# Varying an antibody against a bacterial DUF5666 protein

The antibody Fv studied here covered an arginine-rich surface of a bacterial DUF5666 domain-containing protein, where a short helix lay beside strands bearing hydrophobic side chains. All structures and outcomes were computed, and no affinity was measured.

Target: MRRALAIASALILPSAAFAHHSAIRFDLTIRDNRVSGIVKEWEPANPHTKIVLEITDEKGTRDVEFEGHSRNNYYRGGWRDGMVKVGDKITLIAAPTRDGSDGGYALGVITADGTRF

Starting antibody: VH: QVQLVESGGGLIQPGGSLRLSCAVSGFTFSSAIMTWVRQAPGKGLEWVSVIYRGGVTDYADSVVGRFTISRDNSKNTLYLQMNSLRAEDTAVYYCASSLSEFINELRFDYWGQGTLVTVSS VL: DIQMTQSPSTLSASVGDRVTITCRASQSTINYVAWYQQKPGKAPKLLIYDTNVLQSGVPSRFSGSGSGTEFTLTISSLQPDDFATYYCQQYDDDGRITFGQGTKVDIK

The two are predicted to dock like this:
């Protein structure tokens, strides 16, 4: 893997500035908001994972995009390739947007079988 | 009742090795993020190492390559293998746990009372 | 790594005083900051996490605030049990842990 030297030289992003972008949009102190839906997209990546769920609630059925932890951070939490697939029903513990719009930041993921990462 | 009990500390010569253990009860050990934090006499707290519930580890620069954190979930025990010990490793070593449901929330809810490691000739 | 610098290093106060301890991060954070109390010969005890959330069993005279690079621990009315050393800690999403150097609160 070419990660050690070239990536470190080419990608200088301060960790605090990176984490600060998520805190601007999301209230990361809210830990009890649960959102369930059917996975439409699961794209683990650094610095953030893209998650799209089909959600059904009083506003109807729609696709909602969530930002998640980095691929590396989910791996630290126990996530492995194949644990989340398109079509799965999952629950996110999602920090809400500060402006009340759809979306959130996935602080945690609970798979249909109850595995949590 | 949560308990974390460290053991294995003692007096050792420079270059020696020690293995610390932390016996845990009162919560589901396999779900916890576990850490070692040390405190040199009269000094502040210094993070040493962490092991996440998925088994991923990380280390402070001062100990990487010399110390190894591990866990045995079947025995509810956290370990720290310390090799190539130096005088500056002299400290009380605490184990601590984070029971947060969330990854990377490395705040430590429970601490043991520590075990003293003295590295001296 | 994010460095945490506490001030003051020591302070003297009387029972009943309002005490404020400041911790500065070397980089902006997402408010993943904790505060610990430690008495001589004892393990640290978690007081506050996520900047301002009071740990269960901690007296309400303790509070936390801050954002970005500056965080504070406040004791609204110092009690005899509060003479101790206090540490801040960051656990930002960068995956590395650091503590402040500590603030000793002594009796005046």
């Amino acid at each position: 893997m070419r990660r050690a030297l070239a990536i470190a030289s080419a990608l200088i992003l301060p960790s605090a500035a990176f984490a600060h972008h998520s805190a601007i949009r999301f209230d990361l102190t809210i830990r009890d908001n649960r959102v369930s839906g059917i996975v439409k997209e699961w794209e683990p990546a650094n610095p953030h994972t893209k998650i799209v769920l089909e959600i059904t609630d009083e506003k109807g059925t729609r696709d909602v995009e969530f930002e998640g932890h980095s691929r590396n951070n989910y791996y630290r939490g126990g996530w492995r390739d194949g644990m989340v697939k398109v079509g799965d029903k999952i629950t996110l513990i999602a920090a809400p947007t500060r402006d009340g719009s759809d979306g959130g930041y996935a602080l945690g993921v609970i798979t249909a079988d109850g595995t949590r990462f | 009742q949560v308990q974390l009990v460290e053991s294995g500390g003692g007096l050792i010569q420079p270059g020696g090795s020690l293995r610390l253990s932390c016996a845990v009860s009162g919560f589901t050990f396999s779900s916890a993020i576990m850490t070692w934090v040390r405190q040199a006499p009269g000094k502040g707290l210094e993070w040493v190492s962490v092991i996440y519930r998925g088994g991923v580890t990380d280390y402070a620069d001062s100990v990487v390559g010399r110390f190894t954190i591990s866990r045995d979930n079947s025995k509810n025990t956290l370990y720290l293998q310390m090799n190539s010990l130096r005088a500056e490793d002299t400290a009380v070593y605490y184990c601590a746990s984070s029971l947060s449901e969330f990854i990377n929330e490395l705040r430590f809810d429970y601490w043991g009372q520590g075990t003293l490691v003295t590295v001296s000739s | 790594d994010i460095q945490m610098t506490q001030s003051p290093s020591t302070l003297s106060a009387s029972v009943g005083d309002r005490v404020t301890i400041t911790c500065r991060a070397s980089q902006s954070t997402i408010n993943y900051v904790a505060w610990y109390q430690q008495k001589p010969g004892k393990a640290p005890k978690l007081l506050i996490y996520d900047t301002n959330v009071l740990q269960s069993g901690v007296p309400s005279r303790f509070s936390g605030s801050g954002s970005g690079t500056e965080f504070t621990l406040t004791i609204s009315s110092l009690q005899p049990d509060d003479f101790a050393t206090y540490y801040c800690q960051q656990y930002d999403d960068d995956g590395r842990i650091t503590f402040g150097q500590g603030t000793k609160v002594d009796i005046k």

Heavy- and light-chain residues carry the prefixes H: and L:, while target residues have none, and numbering is sequential along each chain. Each variant was compared with the parent sequence, the best design up to that point.

## Variant 1

In CDR-L1, L:Thr29 to Val and L:Tyr32 to Phe replaced residues that grazed His20 and Arg31, respectively. Predicted affinity was essentially unchanged, and the parent stayed. In a shifted pose, L:Phe32 packed against Arg31 while L:Val29 had no lasting contact, suggesting that neither hydroxyl had mattered much.

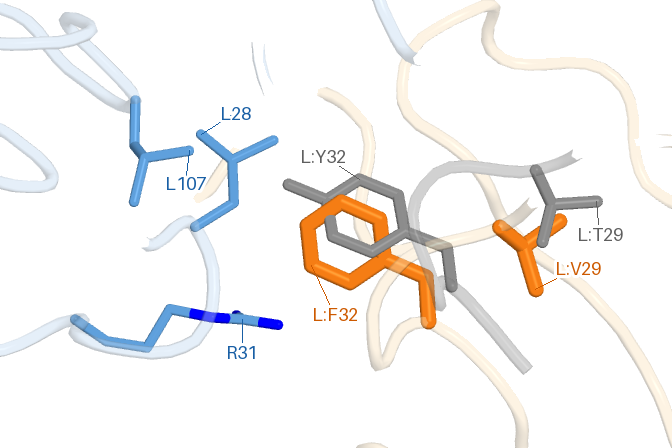
L:Tyr32 to Phe and L:Thr29 to Val near Leu28, Arg31 and Leu107, with old side chains gray, new ones orange and target residues blue. The close-ups each come from a single predicted structure, whose polar contacts are dashed; some don't hold up in repeat predictions, and the text doesn't count them.

## Variant 2

H:Phe102 to Ser removed a CDR-H3 ring resting on Arg31, Ile93 and Leu107. H:Asn104 to Gln changed a residue without a steady partner, and L:Gln27 to Trp one that brushed Pro14 and Ala16. The variant ranked lower and was dropped. It could not be placed reliably on the target, possibly because serine cannot replace the ring's hydrophobic packing.

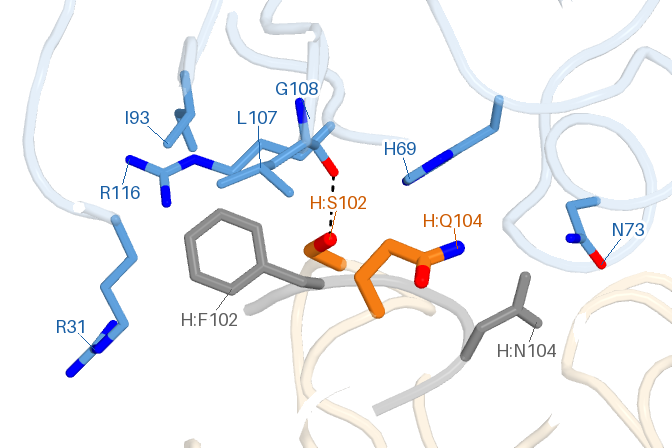
H:Phe102 to Ser and H:Asn104 to Gln near Arg31, Ile93 and Leu107.

## Variant 3

H:Asn104 to Asp charged that unengaged CDR-H3 position, and L:Tyr32 to Gly removed the ring skirting Arg31. Computed binding went up, and both substitutions were kept. The pose moved, with H:Asp104 forming a salt bridge to Arg31 and packing on His69, while L:Asp50 lost its own bridge to Arg31. The new charge pair was a plausible cause, although L:Gly32, without steady contacts itself, may have made room.

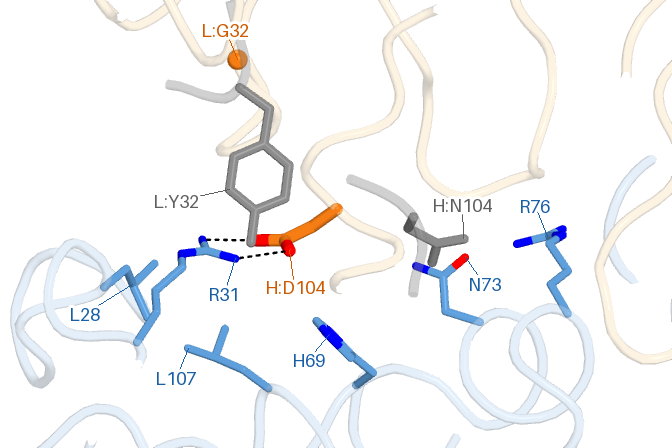
H:Asn104 to Asp and L:Tyr32 to Gly near Arg31 and His69.

## Variant 4

H:Gly54 to Glu added an acid in CDR-H2, where the backbone hydrogen-bonded to Arg80. L:Tyr91 to Phe altered a CDR-L3 ring at the fringe of Asn73 and Arg76. Predicted affinity increased, making this the parent sequence. H:Glu54 formed a salt bridge with Arg80, L:Phe91 packed on Asn73, and H:Phe102 slid from Arg31 and Leu107 onto Gly108, Ile110 and Arg116. Any of these could have contributed.

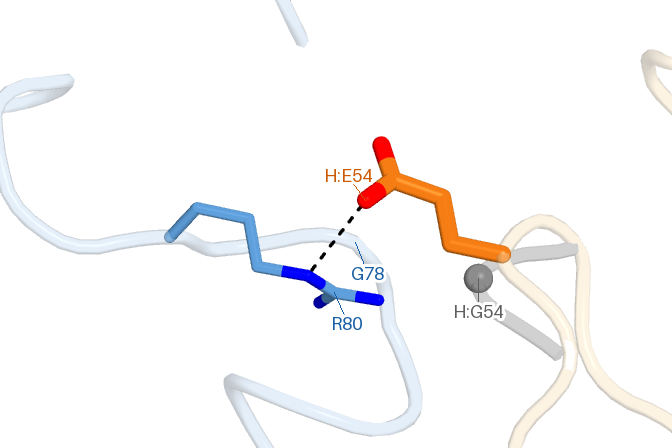
H:Gly54 to Glu near Gly78 and Arg80, with the old binder laid onto the new pose.

## Variant 5

H:Glu105 to Gly and L:Asn52 to Thr changed residues with no steady target contact in the parent. L:Asp94 to Gln changed one whose backbone hydrogen-bonded to Arg76. This variant ranked higher and became the parent. The substituted positions behaved as before, but H:Asp104 gained a hydrogen bond to His69, so the benefit may have been indirect.

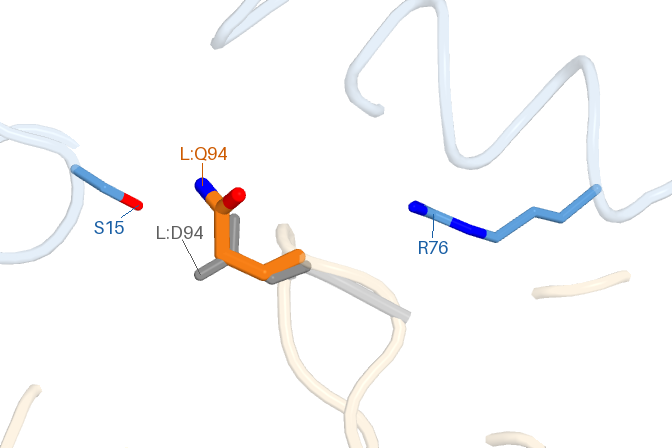
L:Asp94 to Gln near Ser15 and Arg76.

## Variant 6

H:Ile103 to Leu reshaped a side chain lying on the helix at Asn73, Arg76 and Gly77. L:Gly95 to Tyr added bulk at a position just reaching Asn73 and Arg76. Predicted affinity fell sharply, and both were discarded. No dependable pose emerged, perhaps because leucine's different branching or the added ring crowded the helix.

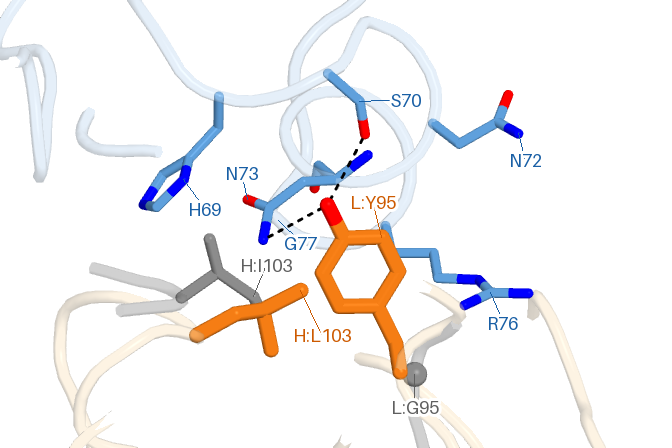
H:Ile103 to Leu and L:Gly95 to Tyr near Asn73, Arg76 and Gly77.

## Variant 7

H:Phe102 to Val shrank the residue covering Ile93, Gly108, Ile110, Arg116 and Phe117. H:Asp104 to Trp replaced the partner of Arg31, His69 and Leu107. The pair ranked far worse and was rejected. The binding mode became uncertain, plausibly because hydrophobic coverage and a salt bridge were given up together.

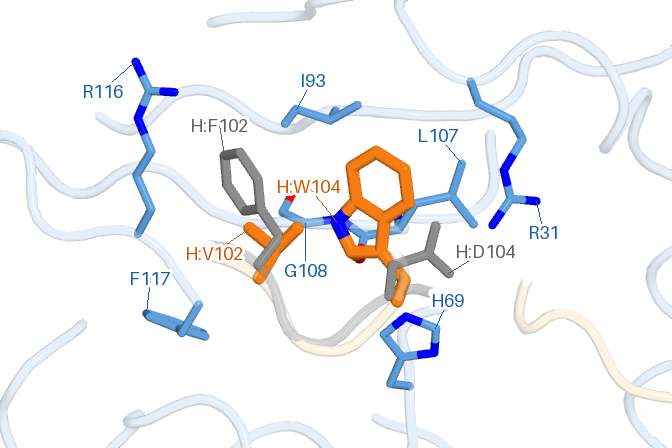
H:Asp104 to Trp and H:Phe102 to Val near Arg31, His69, Ile93 and Phe117.

## Variant 8

H:Phe102 to Asn put a polar group on the patch around Ile93, and L:Ser28 to Asp charged a residue against Ala19 and His20. L:Asp92 to Leu changed a backbone partner of Asn73, and L:Gly95 to His enlarged a residue bordering the helix. Computed binding went down steeply, leaving the parent in place. Without a trustworthy pose, the loss of the ring was only one candidate explanation.

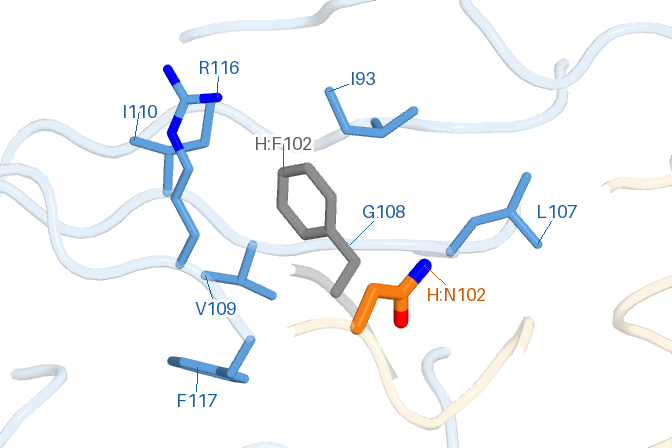
H:Phe102 to Asn near Ile93, Ile110 and Phe117, with the variant laid onto the earlier pose.

## Variant 9

L:Phe91 to Leu and L:Asp92 to Leu both concerned Asn73, which the former had met by packing and the latter through a backbone hydrogen bond. Predicted affinity was much lower, so neither was kept. Neither leucine held the target, and H:Asp104 lost its hydrogen bond to His69. The original pair may have held CDR-L3 in a shape that suited the helix.

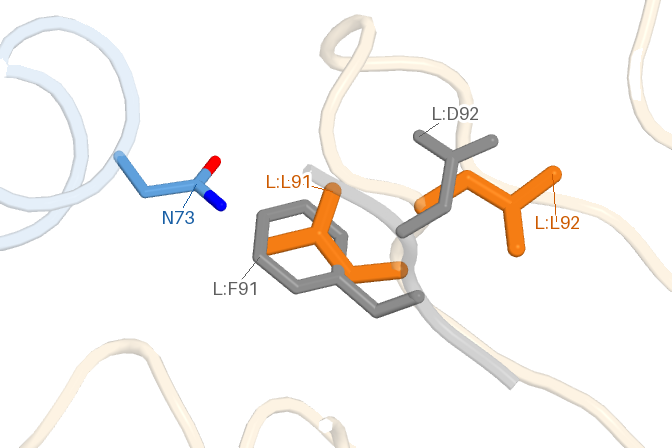
L:Phe91 to Leu and L:Asp92 to Leu near Asn73.

## Variant 10

H:Arg53 to Lys changed a residue skimming Gly77, and H:Val56 to Ile enlarged one packed on Tyr75. L:Asn31 to Ser shortened a loose neighbour of Arg31, His69 and Asn73, while L:Gln94 to Asp restored the acid whose backbone met Arg76. The variant ranked better, and all four were carried forward. Their own contacts changed little, but L:Ile30 moved from Ala19 and Ser22 onto His69, and L:Asp93 gained a backbone hydrogen bond to Asn73. The light-chain loops may have settled more favorably.

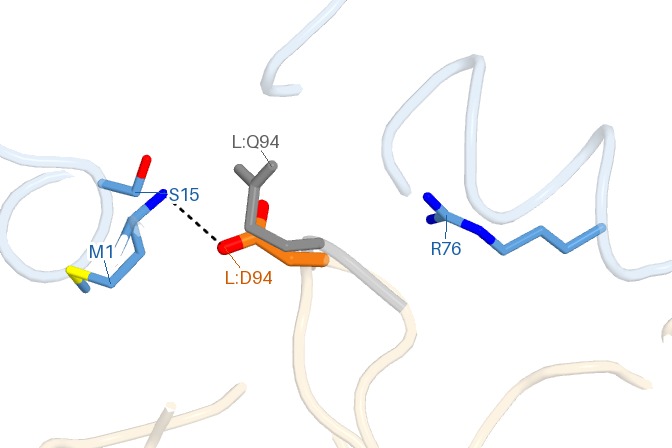
L:Gln94 to Asp near Met1, Ser15 and Arg76.

## Variant 11

H:Asp104 to Trp removed the acid engaging Arg31 and His69. L:Gly32 to Trp added a ring close to Arg31, and L:Asp94 to Val changed the backbone partner of Arg76. Predicted affinity decreased greatly, and the parent stood. H:Trp104 packed on Arg31, Ile93 and Leu107, L:Trp32 lay on Leu28 and Leu107, and L:Val94 kept the backbone bond. The extra packing apparently could not replace the polar contacts lost by H:Asp104 and L:Ile30.

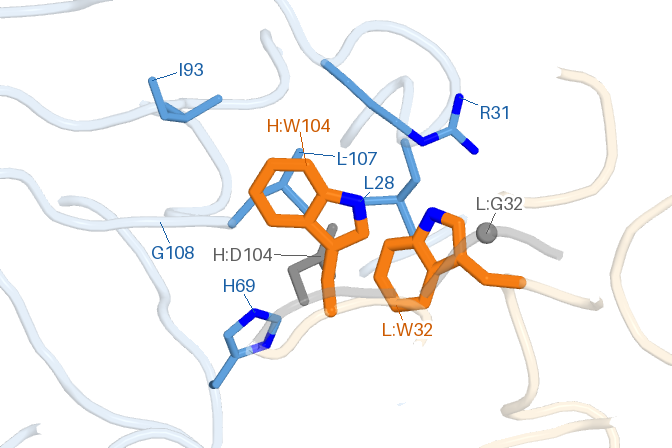
H:Asp104 to Trp and L:Gly32 to Trp near Leu28, Arg31, Ile93 and Leu107.

## Variant 12

H:Ile56 to Val trimmed the side chain on Tyr75, and H:Phe102 to Tyr added a hydroxyl to the ring against Ile93, Ile110 and Phe117. This pair ranked far lower and was set aside, with no convincing pose. Since earlier parents had carried H:Val56, the likelier cause was the hydroxyl, which would be costly to bury without a partner.

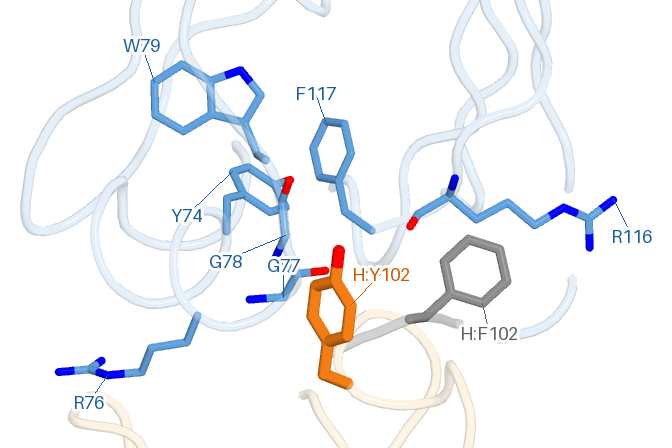
H:Phe102 to Tyr near Arg76, Trp79, Arg116 and Phe117, with the variant laid onto the earlier pose.

## Variant 13

H:Ile56 to Val, at Tyr75, was now paired with H:Asp104 to Thr, at Arg31, His69 and Leu107. Computed binding went down, and the parent was retained. H:Val56 still packed on Tyr75, and H:Thr104 hydrogen-bonded to His69 and the backbone of Leu107. The missing salt bridge suggested that hydrogen bonds only partly replaced the charge.

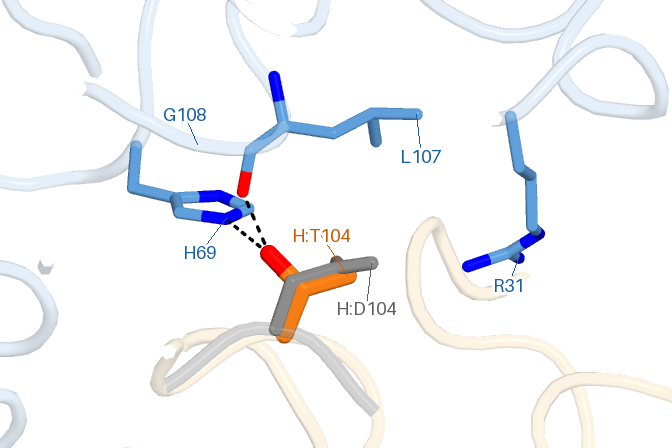
H:Asp104 to Thr near Arg31, His69 and Leu107.

## Variant 14

H:Tyr52 to Asn removed a ring from Arg76, and H:Phe102 to Trp enlarged the one on the Ile93 patch. H:Ile103 to Thr made a contact with Arg76 and Gly77 more polar, and H:Asp104 to His replaced the acid facing Arg31. Predicted affinity was far lower, and nothing was kept. With the pose unresolved and so much changed, no single cause could be assigned.

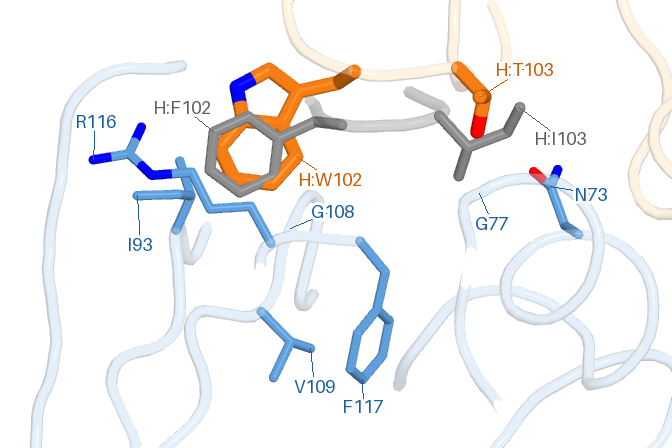
H:Phe102 to Trp and H:Ile103 to Thr near Gly77, Ile93 and Phe117.

## Variant 15

H:Glu54 to Gly and H:Asp104 to Gly removed the acids paired with Arg80 and Arg31. L:Ser31 to Asn changed a slight contact with Arg31 and His69, and L:Arg96 to Pro a residue without a steady partner. The variant ranked much worse and was discarded. H:Gly104 and L:Asn31 made backbone hydrogen bonds to Arg31, but these probably could not offset the lost salt bridges.

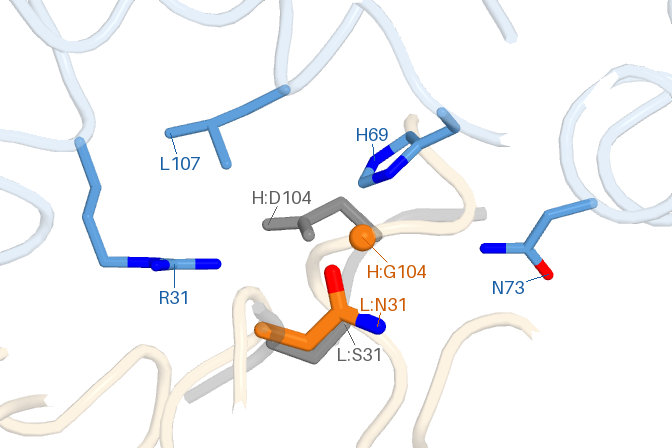
H:Asp104 to Gly and L:Ser31 to Asn near Arg31, His69 and Asn73.

## Variant 16

H:Asp104 to Gly and L:Ser31 to Asn, both beside Arg31 and His69, were next tried by themselves. Predicted affinity again dropped heavily, so the parent remained. H:Gly104 had no stable contact, L:Asn31 stayed marginal, and L:Ile30 left His69. Because earlier parents had tolerated L:Asn31, the missing aspartate was the stronger suspect.

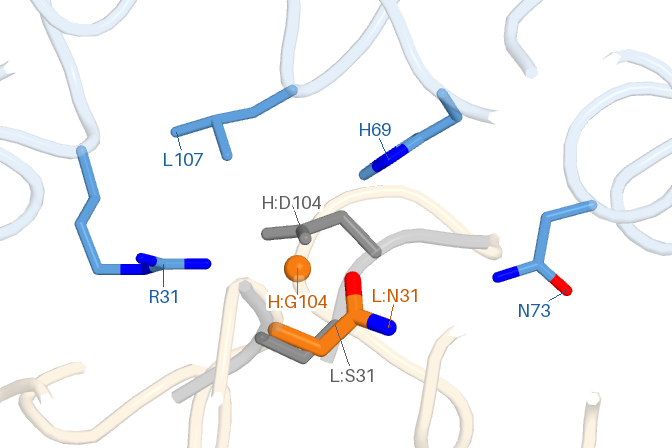
H:Asp104 to Gly and L:Ser31 to Asn beside Arg31, His69 and Leu107.

## Variant 17

H:Lys53 to Pro changed a residue lightly touching Gly77 and Arg116, together with L:Ser31 to Asn at the edge of Arg31 and His69. Computed binding went far down, and the variant was rejected. Its placement was unreliable, and such faint original contacts did not explain the loss. Proline may have distorted CDR-H2 between H:Tyr52 and H:Glu54.

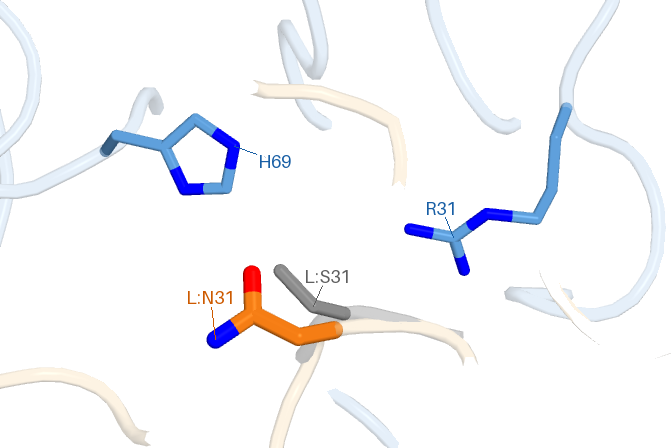
L:Ser31 to Asn near Arg31 and His69, with the variant laid onto the earlier pose.

## What the predictions favor

Variant 10 was the best design, ranking far above the start with a confidently modelled interface.

Final antibody: VH: QVQLVESGGGLIQPGGSLRLSCAVSGFTFSSAIMTWVRQAPGKGLEWVSVIYKEGITDYADSVVGRFTISRDNSKNTLYLQMNSLRAEDTAVYYCASSLSEFIDGLRFDYWGQGTLVTVSS VL: DIQMTQSPSTLSASVGDRVTITCRASQSTISGVAWYQQKPGKAPKLLIYDTTVLQSGVPSRFSGSGSGTEFTLTISSLQPDDFATYYCQQFDDDGRITFGQGTKVDIK

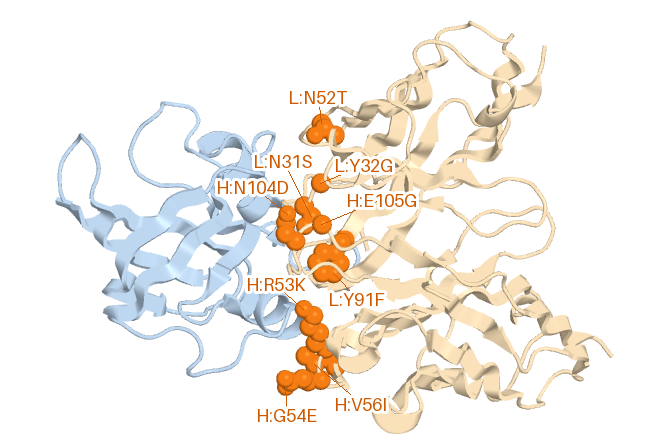
The final complex, with the target pale blue, the binder pale orange and side chains that differ from the start as orange spheres.

The predictions favored acids facing the target's arginines: H:Asp104 at Arg31 and His69, and H:Glu54 at Arg80. H:Glu101 and H:Asp61, never varied, also paired with Arg116 and Arg2. On the strands, the preferred residue was H:Phe102, a plain aromatic ring over Ile93, Ile110 and Phe117. The helix took packing from H:Tyr52, H:Ile56, H:Ile103 and L:Phe91, plus backbone hydrogen bonds from L:Asp92 through L:Asp94. L:Ile30 added packing on Leu28, His69 and Tyr105.

Substitutions came in groups, so individual effects remained inferences. Even so, the predictions argued against replacing H:Phe102, H:Ile103 or H:Asp104, adding bulk at L:Gly95, putting leucines at L:Phe91 and L:Asp92, or introducing proline at H:Lys53.